# VH/VL Substitutions in an Antibody Fv Against a Bacterial S4 Domain

The target was an RNA-binding S4 domain-containing protein from Alphaproteobacteria. S4 domains bind RNA, and the surface addressed here was correspondingly basic. The chemical problem was mixed: arginines and a lysine surrounded a small hydrophobic area, with a few acidic residues at the edges. A binder therefore had to place negative, positive and greasy side chains each in the right spot. All structures and binding outcomes were computed; none was measured.

Target sequence: MPETPTEGLRLDKWLWRARFFKTRGLAAKTAEKGFRLNGERSRKTHALVRPGDVLTFRQGAEVRVVRVRALGTRRGPAPEAATLFEDLDPPTAGAGR

Starting Fv, VH then VL: VH: EVQLVESGGGLIQPGGSLRLSCAASGFSFSVKEMSWVRQAPGKGLEWVSVINSFGRTYYADSVKGRFTISRDNSKNTLYLQMSSLRAEDTAVYYCARDELIGFDYWGQGTMVTVSS VL: DIQMTQSPFTLSASVGDRVTITCRASQSILNDLNWYQQKPGKAPKLLIYAADILQSGVPSRFSGSESGTDFTLTISSLQPEDFATYYCQQDKTYPLTFGQGTKVEIK

Backbone model:
């Protein structure tokens, strides 16, 4: 049964679709250790994300801040996955930014 | 490199007001949560206030109604407006970055002394 | 509000000793517990977050663990640069709160 894109998508599934994690399991485990949704702290891996939401989460040693642009329909190749988000805090977008 | 530099500390009489600033550089300031943490001489750490990237603020009970945290993202600057100061507010005030879990960078602090 | 109770307040140890510092939360904080090191005249430095995850650049002799509301910072073999004051801090709910600190001194 497909997810309802306008209603939202589970955080762990979206992180996996956007290729932040190789598996949903890794995404879920990372989210259980804490993330922020629109500035509010959460650990609910089943939290729904929607276009416009801002997520803060750990990816390995990095902290990522992204805006959800779209929910997508599948885990596609990297160029497709990159269209699902806007990176608000790119790791090295210039001299130490 | 990440840098946080506090300023605006000094000696003030009880009941007075003071504004602290924290100049940030080396990171995307506007998307980070920022806190003030203080430490009275010879004492432990006390969290004072936080402002998140959406502008929502929280305060320790000891400073509610007297202190106001704010930020100016165009200047990469965090502020703490302190009013109705008391002797027990005497402390080094640190600016700290909240990197999701924990305060990963701190300034060197600015000293506020509240004394007659 | 969540109180964090550290013990001991002061600890005397020699280089090479295994050092254990305990922090107790007054209610469940899951694993939302951080550890900081502070040397005199310096700002605190983050050592461990999420109870047991080592911050980048922190030596592996530092480790954290949890059991219920009890949290432990361990230094497996104390080095000269480890003489400092250590603080735990919960970040589960506002207001954020620190333990009172544990000063590790030369025996």
């Amino acid at each position: 049964m497909p997810e309802t894109p306008t209603e939202g998508l589970r955080l762990d599934k979206w992180l996996w679709r956007a290729r932040f994690f190789k598996t949903r399991g890794l995404a879920a485990k990372t989210a259980e250790k804490g993330f922020r949704l629109n500035g509010e702290r959460s650990r609910k891996t089943h939290a729904l994300v929607r276009p416009g939401d801002v997520l803060t989460f750990r990816q390995g040693a990095e902290v990522r801040v992204v805006r959800v642009r779209a929910l997508g329909t599948r885990r596609g190749p990297a160029p497709e996955a990159a269209t699902l988000f806007e990176d608000l805090d790119p790791p090295t977008a210039g001299a130490g930014r | 490199e990440v840098q946080l530099v506090e300023s605006g500390g000094g000696l003030i009489q009880p009941g007075g007001s003071l504004r602290l600033s924290c100049a940030a550089s080396g990171f995307s300031f506007s998307v980070k949560e920022m806190s003030w943490v203080r430490q009275a001489p010879g004492k432990g750490l006390e969290w004072v206030s936080v402002i998140n990237s959406f502008g929502r603020t929280y305060y320790a009970d000891s400073v509610k109604g007297r202190f106001t945290i704010s930020r100016d993202n165009s200047k990469n600057t965090l502020y703490l407006q302190m009013s109705s100061l008391r002797a027990e507010d005497t402390a080094v005030y640190y600016c700290a970055r909240d990197e999701l879990i924990g305060f990963d960078y701190w300034g060197q602090g600015t000293m506020v002394t509240v004394s007659s | 509000d969540i109180q964090m109770t550290q013990s001991p307040f002061t600890l005397s140890a020699s280089v090479g000793d295994r050092v254990t510092i305990t922090c107790r939360a007054s209610q469940s904080i899951l694993n939302d517990l951080n550890w900081y090191q502070q040397k005199p005249g310096k700002a605190p430095k983050l050592l461990i977050y999420a109870a047991d995850i080592l911050q980048s650049g922190v030596p592996s002799r530092f480790s954290g663990s949890e059991s219920g509301t009890d949290f432990t910072l361990t230094i497996s073999s104390l080095q000269p640069e480890d003489f400092a004051t250590y603080y735990c801090q919960q970040d589960k709910t506002y207001p954020l709160t620190f333990g009172q600190g544990t000063k590790v001194e030369i025996k």

Residues are numbered sequentially along each chain. On the target, K33, R36, R41, R43 and R58 supplied the positive charge, F35, F57, V63 and V65 the hydrophobic surface, and E40 and D89 the negative charge. Each mutant below was compared with the baseline, the best design at that point.

## 1. VH K32L with VH Y58F

In the baseline, VH K32 in CDR-H1 formed a salt bridge with target D89, while VH Y58 in CDR-H2 made only slight contact with E40. Here the paired substitutions lowered predicted binding, and the baseline was kept. Neither L32 nor F58 held a steady contact, and VH L100 lost its packing on R58 and V63 while gaining some on G34. The likely reason is that leucine has no charge to offer D89, though Y58F may have contributed.

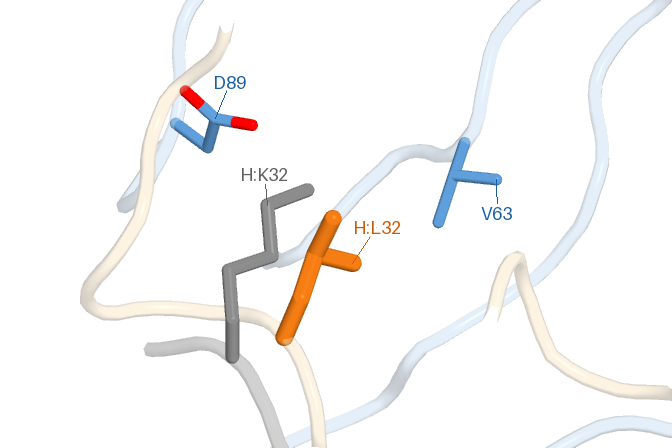
Close-up of VH K32L with target residues V63 and D89; the old side chain is gray, the new one orange and the target blue. Here and below, any dashes link polar atoms that lie close in one sampled model; the discussion ignores those that don't recur across predictions.

## 2. VH K32L with VL L96V

K32 again began in its salt bridge with D89; VL L96 in CDR-L3 lay at the margin, just reaching R41. It was VH K32L with VL L96V whose consequences were examined here: predicted binding worsened, and the baseline stayed. L32 only grazed V65 and D89, and V96 had no steady contact. VH S28 gained a hydrogen bond to the backbone of L88, but this evidently did not compensate. The missing positive charge opposite D89 is again the probable cause.

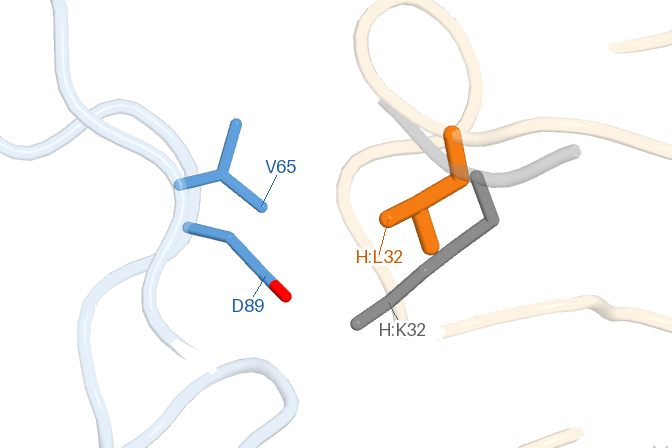
Close-up of VH K32L with target residues V65 and D89.

## 3. VH G26D with VL L30R

VH G26 in CDR-H1 lightly touched G96, and VL L30 in CDR-L1 packed on R43. The reading for G26D with L30R was a probable gain in predicted affinity, and this mutant became the baseline. D26 made no steady contact, R30 sat near the like-charged R43, and VL Y94 gained a hydrogen bond to R41. These contacts do not clearly explain the gain, since two arginines side by side would be expected to repel.

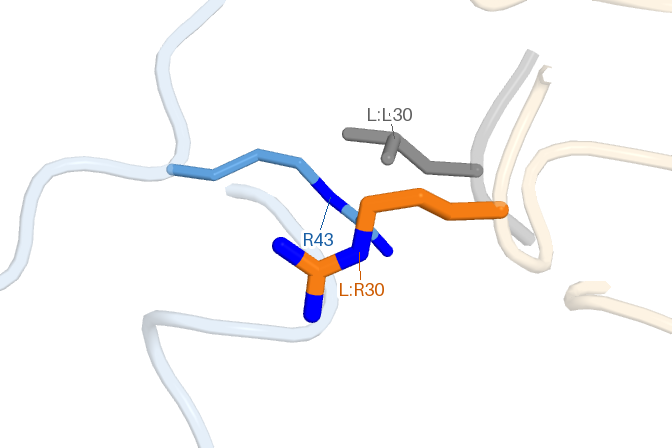
Close-up of VL L30R with target residue R43.

## 4. VH F27I with VH L100K

VH F27 had no steady target contact. VH L100 in CDR-H3 was central, packing on G34, F35, R36, T56, F57 and V63. Judged against the baseline, the F27I/L100K mutant's predicted hold on the target was much looser, and the baseline stayed. Neither new side chain could be placed reliably, so no replacement contacts can be described. A plausible reason is that a charged lysine suits neither the hydrophobic surface nor the neighboring R36.

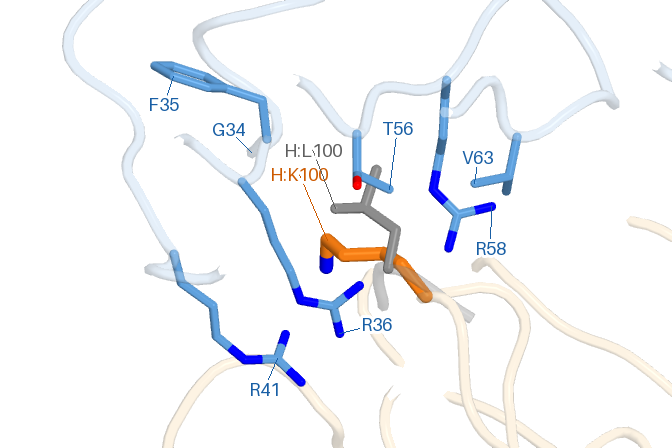
Close-up of VH L100K with target residues G34, F35, R36, R41, T56, R58 and V63.

## 5. VH K32R with VH L100T

This pair altered the D89 salt bridge of K32 and the broad hydrophobic packing of L100 together. Here the substitutions lowered predicted binding by a large margin, and the baseline was retained. R32 kept the salt bridge, packed on V65 and hydrogen-bonded to the backbone of V63. T100, however, packed only on G34 and F35, and VH E33 lost its salt bridge with R41. Threonine is smaller and more polar than leucine, which probably cost hydrophobic contact; the effect of K32R alone remains unknown.

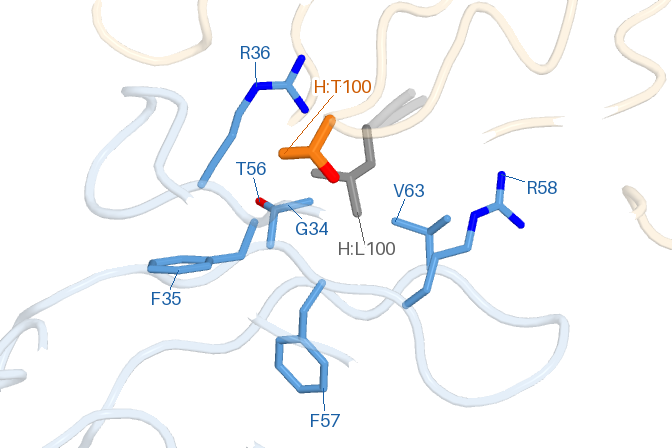
Close-up of VH L100T with target residues G34, F35, R36, T56, F57, R58 and V63.

## 6. VH V31M with VH R56E

VH V31 in CDR-H1 packed on V65 and D89, and VH R56 in CDR-H2 paired with E40 through a salt bridge and packing. It was V31M with R56E that was tested here: predicted binding worsened greatly, and the baseline stayed. Neither M31 nor E56 had a dependable position. The charge reversal at 56 would set glutamate against E40, a likely source of repulsion, but the share due to V31M cannot be separated.

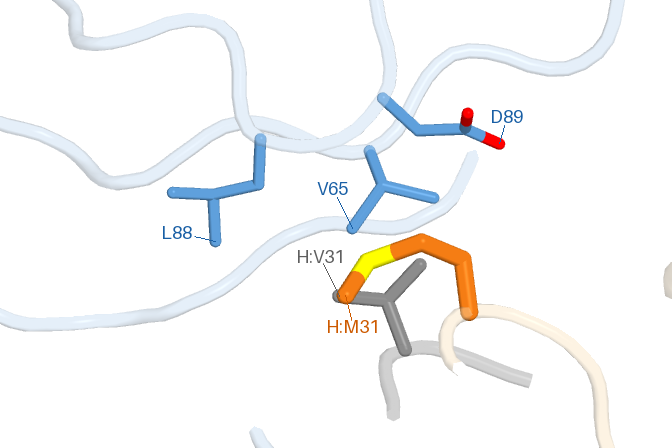
Close-up of VH V31M with target residues V65, L88 and D89.

## 7. VH S28T with VL N31D

VH S28 in CDR-H1 hydrogen-bonded to D89, and VL N31 in CDR-L1 hydrogen-bonded to R43. The reading for S28T with N31D was a probable gain in predicted affinity, and this mutant became the baseline. T28 kept the bond to D89, while D31 formed salt bridges with both K33 and R43. VH E99 gained a backbone hydrogen bond to R36, as L100 lost its packing there. The added negative charge facing two basic residues is the likeliest reason.

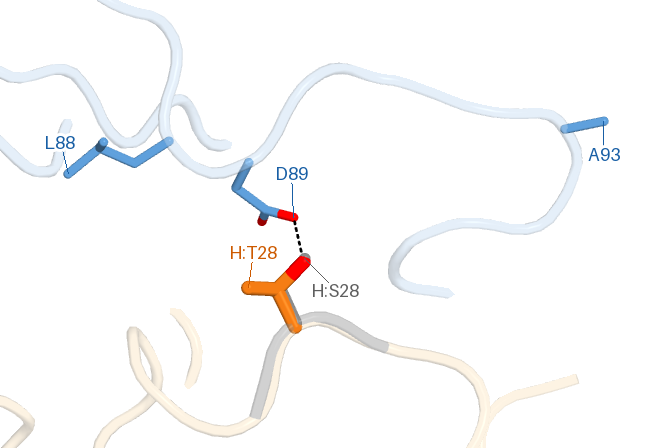
Close-up of VH S28T with target residues L88, D89 and A93.

## 8. VH E33H with VL R30E

VH E33 in CDR-H1 packed on R36 and formed salt bridges with R36 and R41; VL R30 packed on R43 despite their like charges. Judged against the baseline, the E33H/R30E mutant's predicted hold was neither firmer nor looser, and the baseline stayed. H33 packed on R36 and G39 without a salt bridge, whereas E30 gained one with R43. VH E99 also gained a salt bridge with R36, while VH D98 lost one with R41. Ionic losses and gains may simply have offset each other.

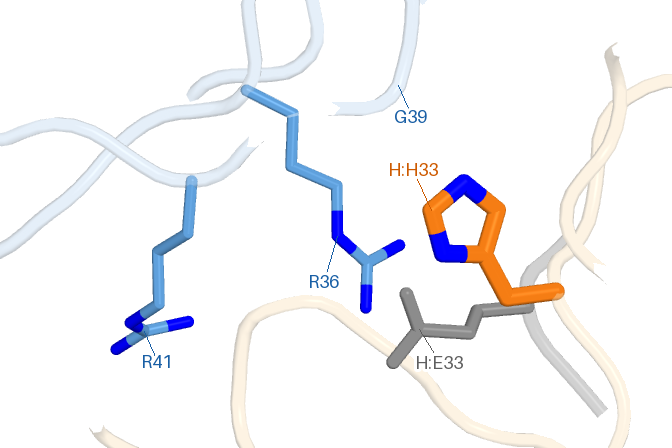
Close-up of VH E33H with target residues R36, G39 and R41.

## 9. VH N52Y with VH Y58D

The side chain of VH N52 in CDR-H2 hydrogen-bonded to the backbone of G39, and VH Y58 lightly touched E40. Here the two substitutions lowered predicted binding by a large margin, and the baseline was kept. Y52 packed on G39 and E40 but lost the hydrogen bond, and D58 had no steady contact. VH E33 also lost its salt bridge with R41. Bringing an aspartate near the acidic E40 may have been unfavorable, although N52Y could be equally responsible.

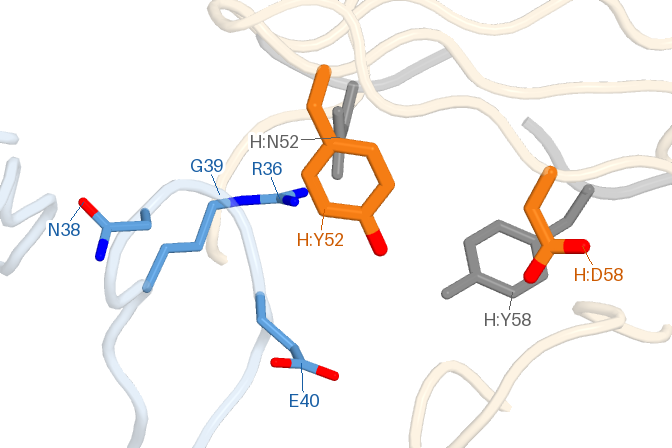
Close-up of VH N52Y and VH Y58D with target residues R36, N38, G39 and E40.

## 10. VH E99K with VL D91K

VH E99 in CDR-H3 packed on V63 and made a backbone hydrogen bond to R36, but lay near the like-charged D89. VL D91 in CDR-L3 made a backbone hydrogen bond to R41. It was E99K with D91K that was examined here: predicted binding improved, and this mutant became the baseline. Both backbone bonds survived, as did the packing on V63. Removing the negative charge near D89 may have helped. K91, by contrast, sat near R36 and R41, so its contacts suggest no benefit.

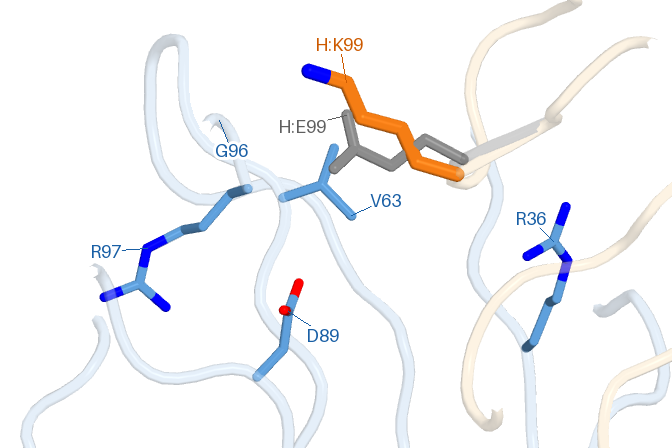
Close-up of VH E99K with target residues R36, V63, D89, G96 and R97.

## 11. VH V31Y with VL T93S

V31 packed on V65 and D89, and VL T93 in CDR-L3 made slight contact with R41. The reading for V31Y with T93S was a probable loss in predicted affinity, and the baseline stayed. Y31 packed on V65 and L88 but no longer on D89; S93 behaved much as T93 had. The larger, more polar tyrosine may fit this spot less well than valine.

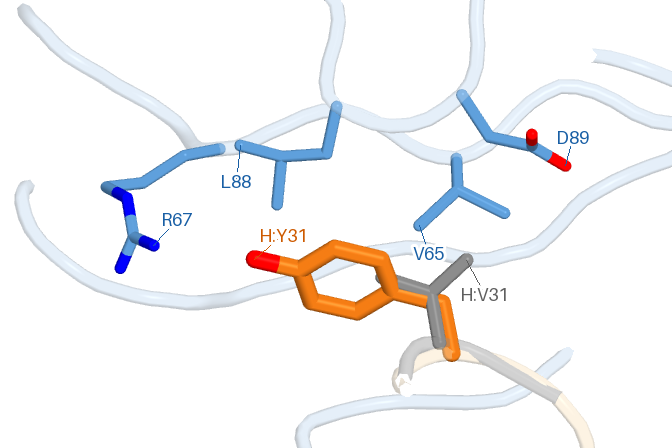
Close-up of VH V31Y with target residues V65, R67, L88 and D89.

## 12. VH E33L with VL Y94E

E33 held its salt bridges with R36 and R41, and VL Y94 in CDR-L3 packed on R41. Judged against the baseline, the E33L/Y94E mutant's predicted hold was much looser, and the baseline stayed. L33 packed on R36 alone, while E94 formed a salt bridge with R41. VH D98 lost both its salt bridge and its backbone hydrogen bond to R36. An uncharged leucine facing two arginines probably contributed, and the new ionic pair at 94 did not make up the difference.

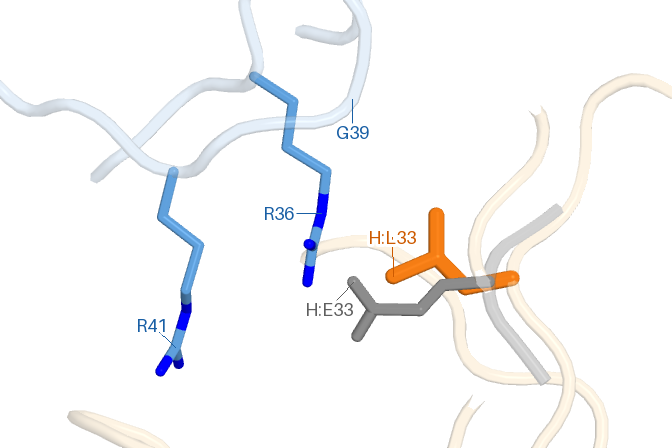
Close-up of VH E33L with target residues R36, G39 and R41.

## 13. VL D32S with VL Y49R

VL D32 in CDR-L1 formed a salt bridge with R43, and the framework residue VL Y49 packed on R58. Here the pair lowered predicted binding by a large margin, and the baseline was retained. S32 only brushed R43, and the side chain of R49 hydrogen-bonded to the backbone of A61. VL D31 gained a salt bridge with R58, but VH T28 lost its bond to D89 and VH V31 its packing on V65. Both substitutions made VL more positive beside a basic surface, a likely disadvantage.

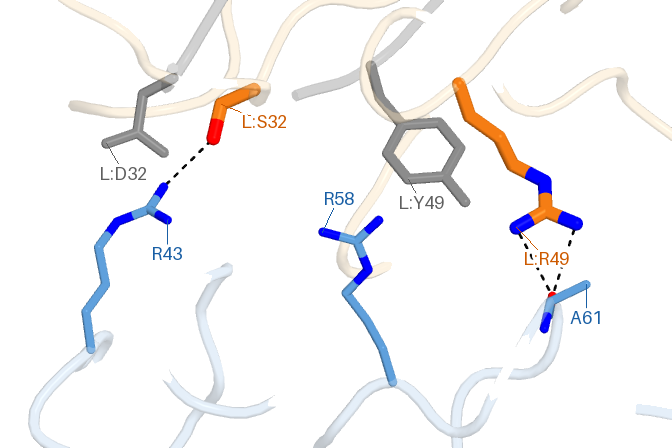
Close-up of VL Y49R and VL D32S with target residues R43, R58 and A61.

## 14. VH L100F with VL L96M

L100 packed on F35, R36, T56, F57 and V63, while VL L96 just reached R41. It was L100F with L96M that was tested here: predicted binding worsened, and the baseline stayed. F100 still packed broadly, adding G34 and R58 but losing F57, and M96 had no steady contact. VH D98 and K99 lost their backbone hydrogen bonds to R36. The bulkier ring may have disturbed the surrounding loop.

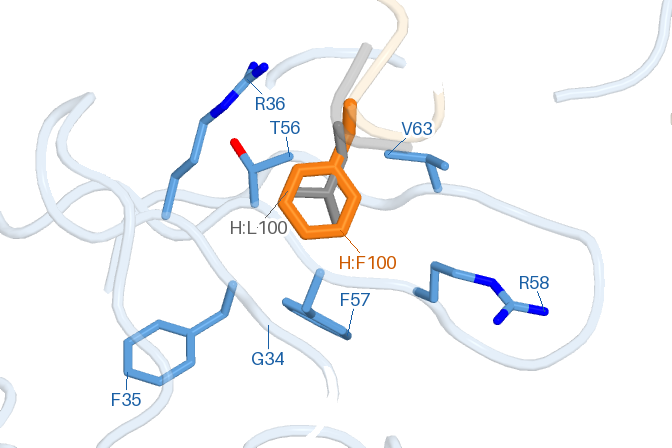
Close-up of VH L100F with target residues G34, F35, R36, T56, F57, R58 and V63.

## 15. VH V31F with VH K32W

V31 packed on V65 and D89, and its neighbor K32 held the salt bridge with D89. The reading for V31F with K32W was a probable large loss in predicted affinity, and the baseline stayed. F31 packed on V65 and L88, W32 made only slight contact with D89, and VH N52 lost its contacts with G39. Tryptophan cannot replace lysine's charge, which is the likeliest reason, though V31F may have added to the loss.

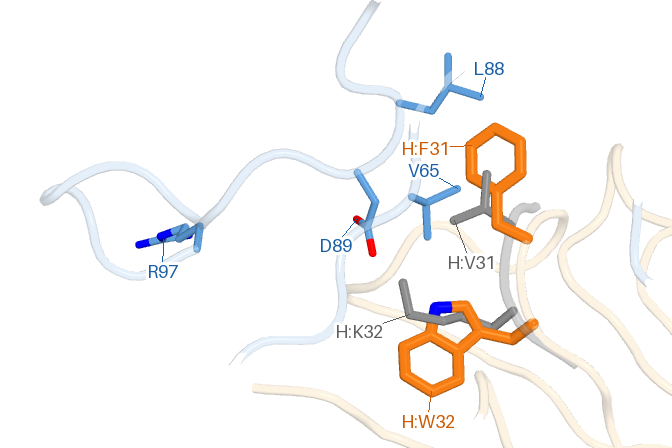
Close-up of VH V31F and VH K32W with target residues V65, L88, D89 and R97.

## The final design

The best design was the mutant from section 10, carrying VH G26D, S28T and E99K and VL L30R, N31D and D91K. It was predicted to bind far better than the start.

Final Fv, VH then VL: VH: EVQLVESGGGLIQPGGSLRLSCAASDFTFSVKEMSWVRQAPGKGLEWVSVINSFGRTYYADSVKGRFTISRDNSKNTLYLQMSSLRAEDTAVYYCARDKLIGFDYWGQGTMVTVSS VL: DIQMTQSPFTLSASVGDRVTITCRASQSIRDDLNWYQQKPGKAPKLLIYAADILQSGVPSRFSGSESGTDFTLTISSLQPEDFATYYCQQKKTYPLTFGQGTKVEIK

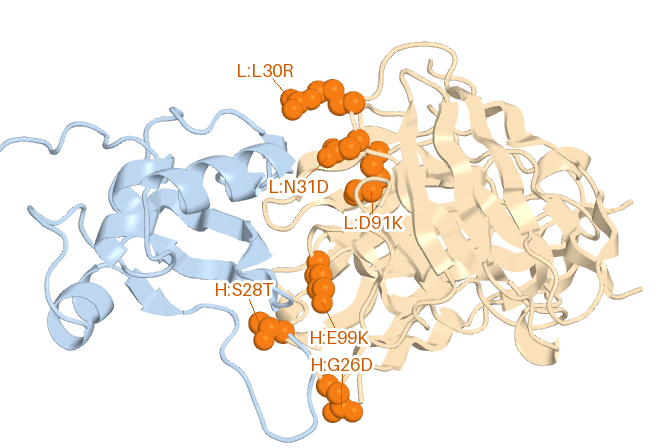
The whole final complex, with the target pale blue, the binder pale orange and the side chains that differ from the start shown as orange spheres.

## What this target wants from a binder

The predictions favored matching each part of the surface with its own chemistry. At VH 100, leucine was preferred for the hydrophobic area around F35, F57 and V63; lysine, threonine and phenylalanine all appeared in weaker mutants. At VH 32, a positive charge facing D89 was favored: the mutants with leucine or tryptophan fared worse, and arginine kept the salt bridge but was never tested apart from L100T. Valine at VH 31 outlasted methionine, tyrosine and phenylalanine, always in paired tests.

Acidic side chains suited the basic patch, with VL D31 and D32 facing R43 and VH E33 facing R36 and R41. The case for E33 is less firm, because histidine there was tolerated alongside VL R30E. Near E40, the predictions favored keeping VH R56 and Y58 and avoiding added negative charge. Lysine at VH 99 was compatible with nearby D89.

Some doubt remains. Every mutant carried two substitutions, so no single effect was isolated, and the contacts do not explain why arginine at VL 30 or lysine at VL 91 accompanied gains beside target arginines.